# Tuning an antibody against a DNA-binding protein

The target is a DNA-binding protein, or possibly one domain of it: MGKLFGYHTLGVLLKSLSDSCFRADEQEKRGEKVTACGMSSDEIEDLCENYLPYALNPMLSTEEVKEKLHVSDATLNRMVARGDIPNGVCKKRGHTRYFKKWDILHFIKSKRKS

The starting binder is an antibody Fv: VH: QVQLVQSGAEVKKPGSSVKVSCKASGGSFSVSPISWVRQAPGQGLEWMGWIFVLADNTNYAQKFQGRVIITADESSNTAYMELNSLKSEDTAVYYCAKRVPTREEKKGKEERVVIYIWGQGTMVTVSS VL: DIVLTQTPLSLPVSLGDQASISCRSSQSSLDSYGKTYRHWYLQKPGQSPKLLIYKDSNRASGVPDRFSGSGSGTDFTLKISRVEAEDLGVYFCSQDVLLESWTFGAGTKLELK

Structure prediction before any mutation:
Amino acid sequence: MGKLFGYHTLGVLLKSLSDSCFRADEQEKRGEKVTACGMSSDEIEDLCENYLPYALNPMLSTEEVKEKLHVSDATLNRMVARGDIPNGVCKKRGHTRYFKKWDILHFIKSKRKS
Amino acid sequence: QVQLVQSGAEVKKPGSSVKVSCKASGGSFSVSPISWVRQAPGQGLEWMGWIFVLADNTNYAQKFQGRVIITADESSNTAYMELNSLKSEDTAVYYCAKRVPTREEKKGKEERVVIYIWGQGTMVTVSS
Amino acid sequence: DIVLTQTPLSLPVSLGDQASISCRSSQSSLDSYGKTYRHWYLQKPGQSPKLLIYKDSNRASGVPDRFSGSGSGTDFTLKISRVEAEDLGVYFCSQDVLLESWTFGAGTKLELK
Repeated sequence: MGKLFGYHTLGVLLKSLSDSCFRADEQEKRGEKVTACGMSSDEIEDLCENYLPYALNPMLSTEEVKEKLHVSDATLNRMVARGDIPNGVCKKRGHTRYFKKWDILHFIKSKRKS
Repeated sequence: QVQLVQSGAEVKKPGSSVKVSCKASGGSFSVSPISWVRQAPGQGLEWMGWIFVLADNTNYAQKFQGRVIITADESSNTAYMELNSLKSEDTAVYYCAKRVPTREEKKGKEERVVIYIWGQGTMVTVSS
Repeated sequence: DIVLTQTPLSLPVSLGDQASISCRSSQSSLDSYGKTYRHWYLQKPGQSPKLLIYKDSNRASGVPDRFSGSGSGTDFTLKISRVEAEDLGVYFCSQDVLLESWTFGAGTKLELK
């Protein structure tokens, strides 16, 4: 099974995009035809629109969420039922749920404001 | 324009392995996933997995986890799908498919679209 | 894994009829880990599948405007306003969850009565 998108994969994608942008900028300054490091503008836009937002919201397992929030399974389930955080996604029935990290961090931040 | 050309048909015995190649041309190889999909005779389409070279990442359908290995050789723009421990039920046409963002003209305007390009398919027959 | 339930599995028609094919996903796009795109394909004997509709409602290049698609929640639908002989074949719905999985429905055979 492939692994969930993590920060290493995000770093590789961001570095590739950054390198392409800087190379294109240098070509433009020299009056050259912009070739964007072998990626078309359509490919760059597709990565930014469709893949990068996915990579920017990495996932936490149920156990990682419980540790971060200092809660039990029962408490976590009640928090989801109340709407405090969106429910996690289970890739296979009977296996752990995965929560979006940013949903957990937004909840933590909202608790501090209140 | 992106084209995917697959290796030729194969006949295999149960218990053996097969490795099908998919050579991409006419576009960027690494910047979008290449998927493998199979179709047994008279049956529907079955996704096996993908490889995304730029992201250094692979993912496999649960049914094939542990039997399928998808790899790529970026220098030759070629993806590979290896299926191990073959059974007669693995007799199928195996396709590679690539998601390709591009543009096309509609009503005098350019519009960004995404197309899926399929290889021609590779028949793998597993018989004793 | 995501399951797509495609209905009907067989759709006998007369030329000129309106046809409608439905697909239901076991997983809502709102519950998906990654971005979800829903597509429709037509496959004729001996050929690879051909894209008809992408992202619920967008016709692929060269697809006649008698084909239309729509989607809401877990359901998405393909409609043909007036069936022509060239439209006969097997239609597959699919759900592409980017960087996770790509799932296909069982198929609908559009055939003459």

The site includes a loop around target F5, helical stretches spanning T9 to S16 and D42 to Y54, and strand residues such as M59 and Y98. Binder residues always carry HC (heavy chain) or LC (light chain), and unprefixed residues are the target's. Numbering is sequential along each chain.

All structures and binding outcomes here are computed predictions, not measurements.

## 1. LC S32 and LC Y33

The starting binder has no reliable placement, so its contacts are unknown. What do LC S32->Y and LC Y33->H do in CDR-L1?

They bring a predicted gain and become the running best. LC Y32 lies against Y54, M59 and K100 and hydrogen-bonds to the P53 and N57 backbones, while LC H33 bonds to the N50 backbone. Together they probably anchor the loop.

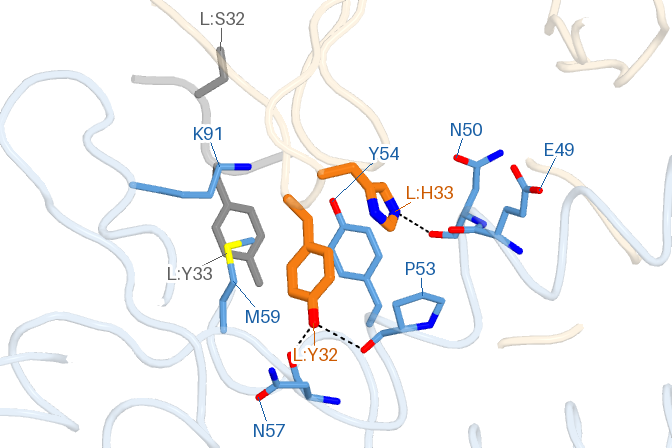
LC S32->Y and LC Y33->H near N50, P53 and N57, with old side chains gray, new ones orange and target residues blue. Dashes in these pictures mark polar contacts in a single prediction; some don't hold up in repeat predictions, and the text doesn't count them.

## 2. LC L30

The backbone of LC L30 hydrogen-bonds to K91. How does LC L30->E fare beside this lysine?

It ranks worse and is dropped. The binder no longer settles reliably, which the old backbone contact does not explain.

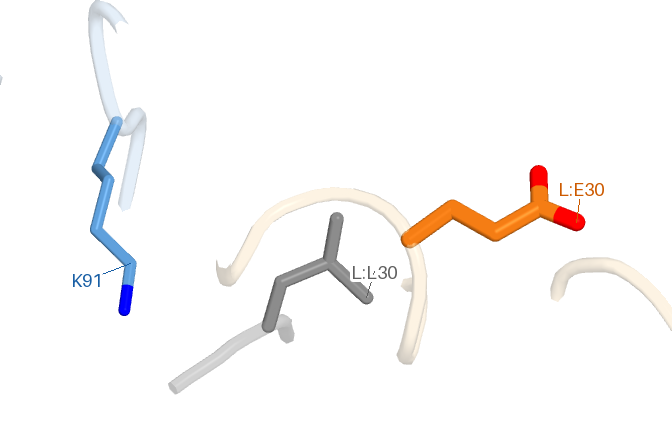
LC L30->E overlaid beside K91.

## 3. HC N57 and HC R103

HC N57 hydrogen-bonds to the L4 backbone, and HC R103 forms salt bridges with D42 and E45. What follows from HC N57->I with HC R103->N?

The variant ranks about the same, so the running best stands. HC I57 meets F5 and LC S29 bonds to the K91 backbone, but HC N103 only grazes D42. The new contacts may offset the lost salt bridges.

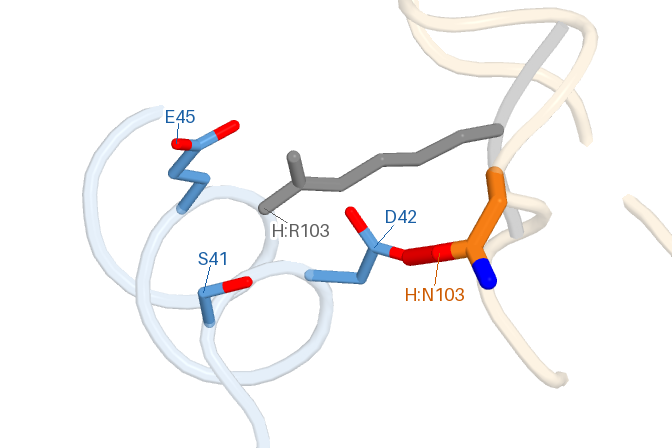
HC R103->N near D42 and E45.

## 4. LC L98 and LC S101

In CDR-L3, LC L98 rests against N50, Y51 and Y54, while LC S101 has no lasting partner. What about LC L98->I with LC S101->E?

The pair is expected to hurt and is discarded. No dependable binding mode remains, so contacts cannot show which edit is responsible.

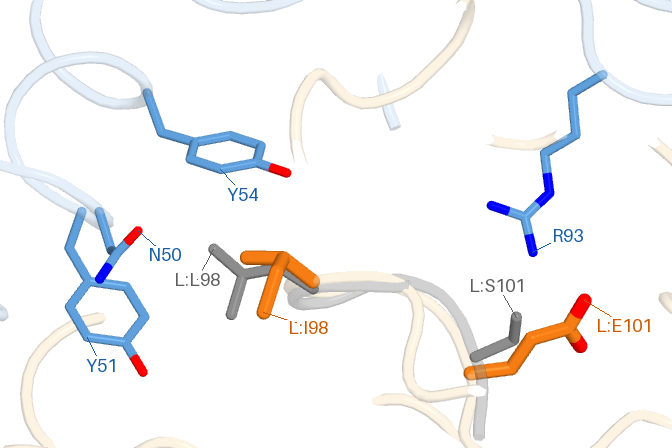
LC L98->I and LC S101->E overlaid near N50, Y51, Y54 and R93.

## 5. HC P33, HC L54, HC N57 and LC L99

HC P33 touches Y51, HC L54 touches L13 and L47, HC N57 bonds to L4, and LC L99 sits among F5, Y51 and Y54. What happens with HC P33->L, HC L54->I, HC N57->I and LC L99->F?

The set is predicted to stabilize the complex and is kept. HC L33 only brushes Y51, HC I54 moves to V12, HC I57 covers L4 and F5, and LC F99 retains its aromatic neighbours. A better fit to this hydrophobic patch is plausible, though no single edit can take the credit.

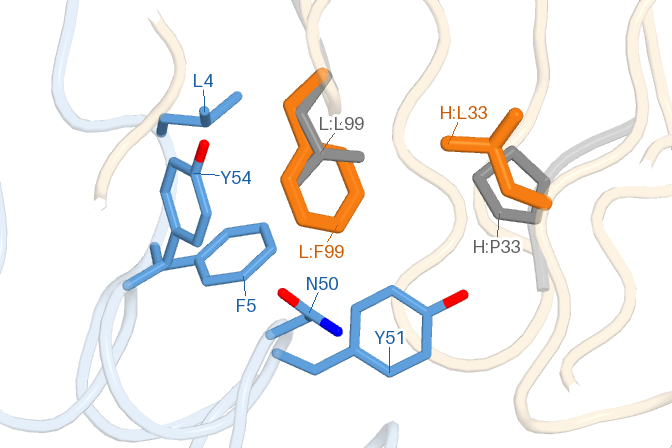
LC L99->F and HC P33->L near F5, Y51 and Y54.

## 6. LC E100

LC E100 forms a salt bridge with K91. What does removing its charge through LC E100->I do?

The modelled interface improves, and the edit carries forward. LC I100 nestles against M59 and Y98, and HC I57 reaches T9. Covering nonpolar surface is apparently worth more here than the ion pair.

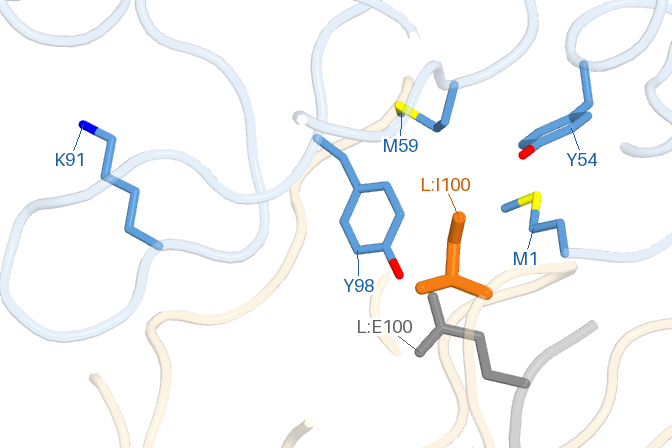
LC E100->I near M59, K91 and Y98.

## 7. HC G27 and HC S28

In CDR-H1, HC G27 skims E43, and the HC S28 backbone hydrogen-bonds to it. How do HC G27->Q and HC S28->L compare?

They bring a large predicted loss and are dropped. HC Q27 still skims E43, while HC L28 meets G38 and M39 without the hydrogen bond. Larger side chains may distort the loop.

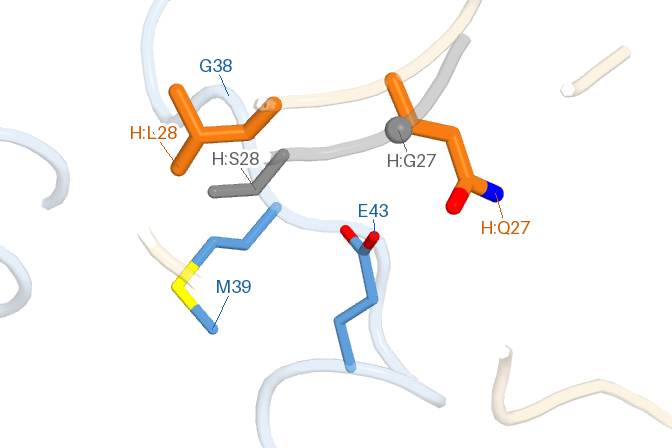
HC G27->Q and HC S28->L near G38, M39 and E43.

## 8. HC F52, HC R99, HC R112 and LC L30

HC F52 contacts F5, L13 and Y51. HC R99 pairs with D46 and bonds to Y51, HC R112 pairs with E45 and E49, and LC L30 grazes V89 and C90. What comes of HC F52->T, HC R99->N, HC R112->P and LC L30->R?

The variant ranks far worse and is set aside. It finds no reliable placement, probably because an aromatic anchor and positive charges facing the acidic helix vanish together.

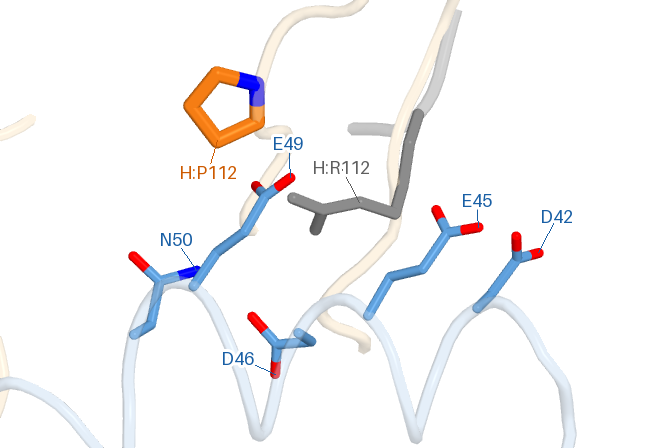
HC R112->P overlaid near E45, D46 and E49.

## 9. HC V31

HC V31 lies against M39 and Y51. What does a larger side chain, HC V31->Y, do here?

It is predicted to destabilize the complex, so valine stays. The tyrosine keeps M39 but loses Y51, and HC I54 and HC A55 leave V12 and T9. The ring seems too bulky, nudging its neighbours away.

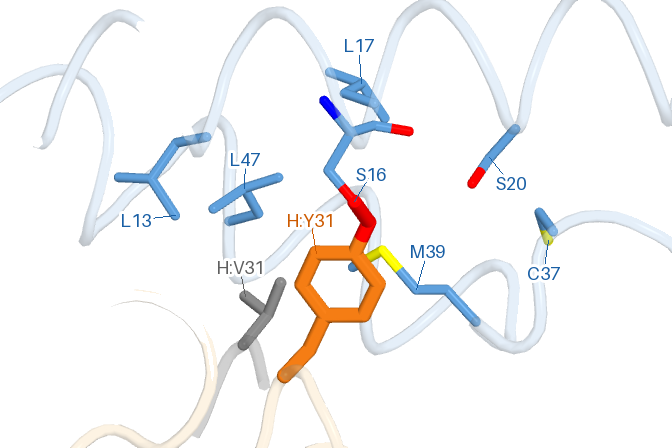
HC V31->Y near L13, M39 and L47.

## 10. HC R103 and HC R112

These CDR-H3 arginines form salt bridges across D42, E45 and E49. How does the complex respond to HC R103->N with HC R112->H?

The modelled interface deteriorates sharply, and both arginines stay. In the variant, the binder shifts and those bridges disappear, leaving HC H112 against D42 and D46 and HC N103 just reaching D42. Since HC R103->N is tolerated in variant 3, albeit in another context, the likely cost is losing HC R112 or both charges at once.

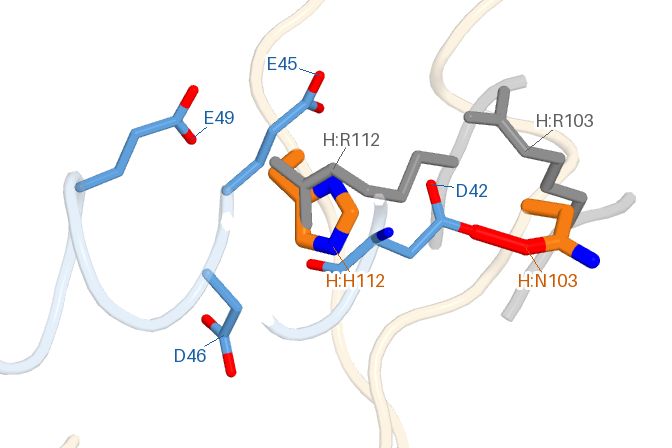
HC R103->N and HC R112->H overlaid near D42, E45, D46 and E49.

## 11. LC L30 and LC L98

LC L30 lightly contacts V89 and C90, and LC L98 leans on N50 and Y51. Where do LC L30->S and LC L98->I lead?

They lead to a predicted loss, and neither is kept. LC S30 remains peripheral, while LC I98 trades N50 for Y54. Variant 4 shares this isoleucine, suggesting that its branching fits poorly, though neither variant isolates it.

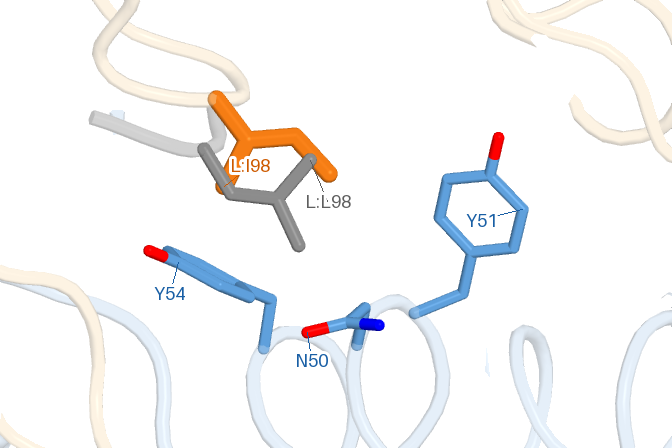
LC L98->I near N50, Y51 and Y54.

## 12. HC F52 and HC D56

In CDR-H2, HC F52 sits among F5, L13 and Y51, while HC D56 has no consistent contact. What is the effect of HC F52->H with HC D56->E?

The pair is expected to hurt badly and is dropped. HC H52 keeps only Y51, which loses its packing with HC V31, HC R99 and LC L98. The smaller, more polar ring probably fails to hold this hydrophobic cluster together.

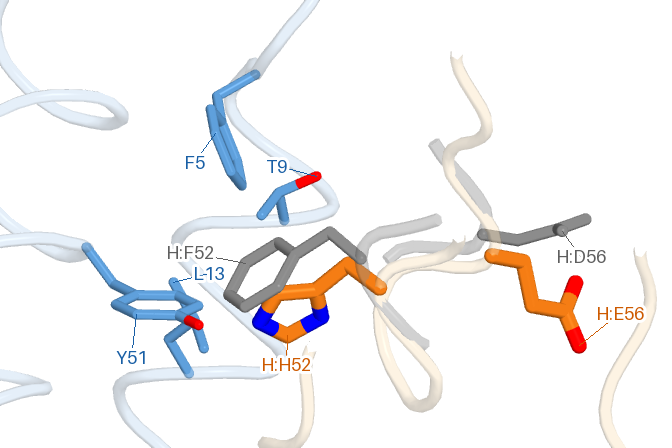
HC F52->H and HC D56->E near F5, L13 and Y51.

## 13. HC I57, HC P101, LC L30 and LC I100

HC I57 touches F5 and T9, and HC P101 lies along D42, E43 and D46. LC L30 brushes V89 and C90, and LC I100 meets M59 and Y98. What do HC I57->D, HC P101->S, LC L30->V and LC I100->E produce?

The predicted loss is large, and the running best is unchanged. No settled binding mode emerges. Placing acids against nonpolar surfaces is a likely cause, consistent with variant 6, and removing proline may also loosen CDR-H3.

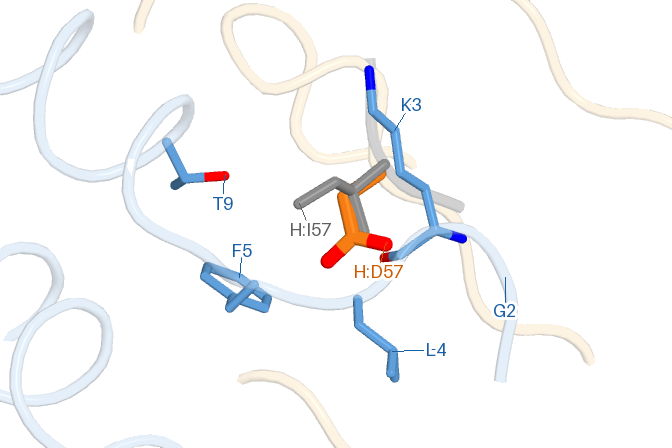
HC I57->D overlaid near L4, F5 and T9.

## 14. LC Y32 and LC Y37

LC Y32 bonds to the P53 and N57 backbones and touches Y54, M59 and K100, while LC Y37 has no regular partner. How do LC Y32->F and LC Y37->E fare?

The variant ranks better and becomes the running best. LC F32 lies against M59 and Y98, LC H33 bonds to the Y98 backbone, and LC S26 and LC Q27 reach H95, although LC I100 leaves M59. Losing the hydroxyl may let the loop resettle. LC E37 makes no lasting contact but could act indirectly.

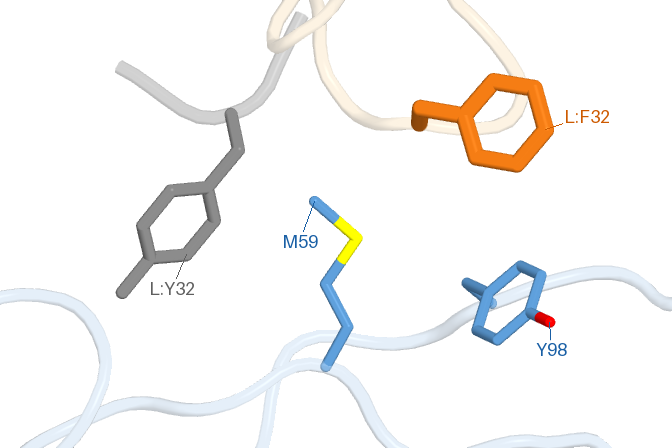
LC Y32->F overlaid near M59 and Y98.

## 15. HC D56 and LC I100

HC D56 now grazes K3, and LC I100 rests on Y98. What happens with HC D56->S and LC I100->R?

The modelled interface deteriorates, so neither is kept. HC S56 has no stable contact, LC R100 leaves Y98 for a salt bridge with E64, and the LC S26 bond to H95 goes. Again, an ion pair seems a poor substitute for nonpolar contact here.

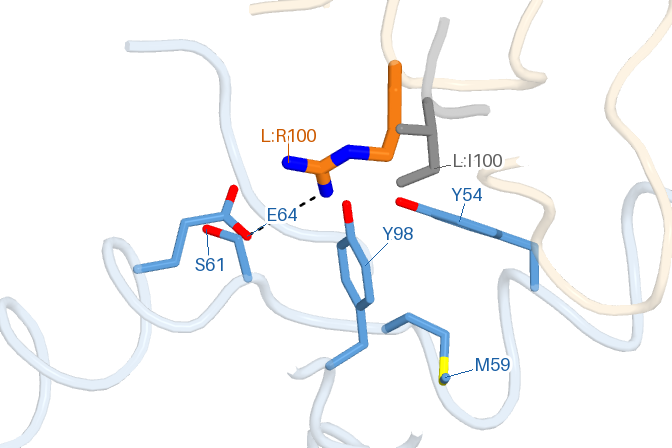
LC I100->R near M59, E64 and Y98.

## 16. HC I57 and LC F32

HC I57 contacts K3, F5 and T9, and LC F32 contacts M59 and Y98. What results from HC I57->S with LC F32->Y?

The variant ranks worse and is dropped. The binder shifts, and HC S57 merely skims L4. LC Y32 regains its bonds to P53 and N57, while its loop loses those to H95 and Y98. Either the smaller heavy-chain side chain or the restored hydroxyl could be responsible.

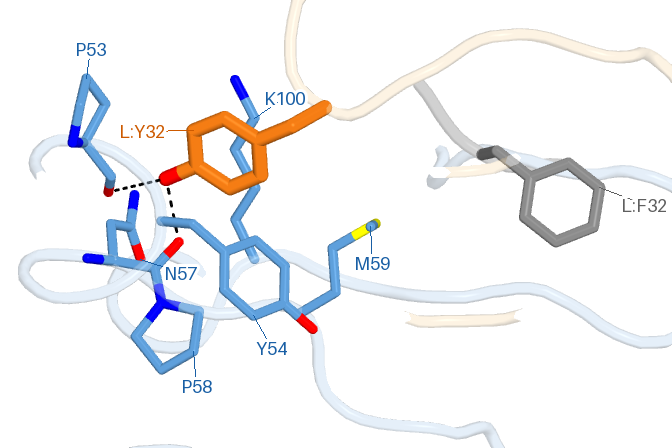
LC F32->Y overlaid near P53, N57 and M59.

## What this target wants

Variant 14 is the best overall and ranks far better than the start, with moderate confidence in its predicted interface. It carries HC P33->L, HC L54->I, HC N57->I, LC S32->F, LC Y33->H, LC Y37->E, LC L99->F and LC E100->I.

Its sequence is: VH: QVQLVQSGAEVKKPGSSVKVSCKASGGSFSVSLISWVRQAPGQGLEWMGWIFVIADITNYAQKFQGRVIITADESSNTAYMELNSLKSEDTAVYYCAKRVPTREEKKGKEERVVIYIWGQGTMVTVSS VL: DIVLTQTPLSLPVSLGDQASISCRSSQSSLDFHGKTERHWYLQKPGQSPKLLIYKDSNRASGVPDRFSGSGSGTDFTLKISRVEAEDLGVYFCSQDVLFISWTFGAGTKLELK

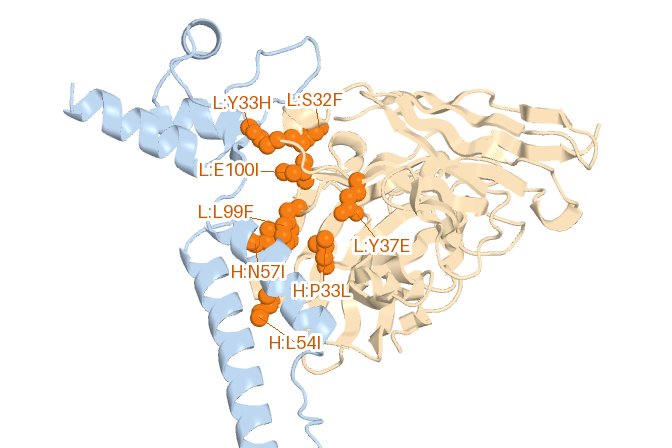
The whole final complex, with the target pale blue, the binder pale orange and side chains that differ from the start as orange spheres.

The predictions favor hydrophobic cover for the patch around F5, L13, Y51 and Y54, supplied by aromatic HC F52 and LC F99 and aliphatic HC V31, HC I57 and LC L98. Along the acidic helix from D42 to E49, they favor positive charge from HC R99 and HC R112, with HC R103 seemingly more dispensable. Around M59 and Y98, they favor nonpolar LC F32 and LC I100, with LC H33 adding a hydrogen bond to the target's backbone.

They disfavor charge at LC position 100, small polar residues at HC position 57, added bulk at HC positions 27, 28 and 31, and stripping arginines from CDR-H3. Most of these preferences are inferred from grouped edits, so they are firmer for each patch than for any one residue.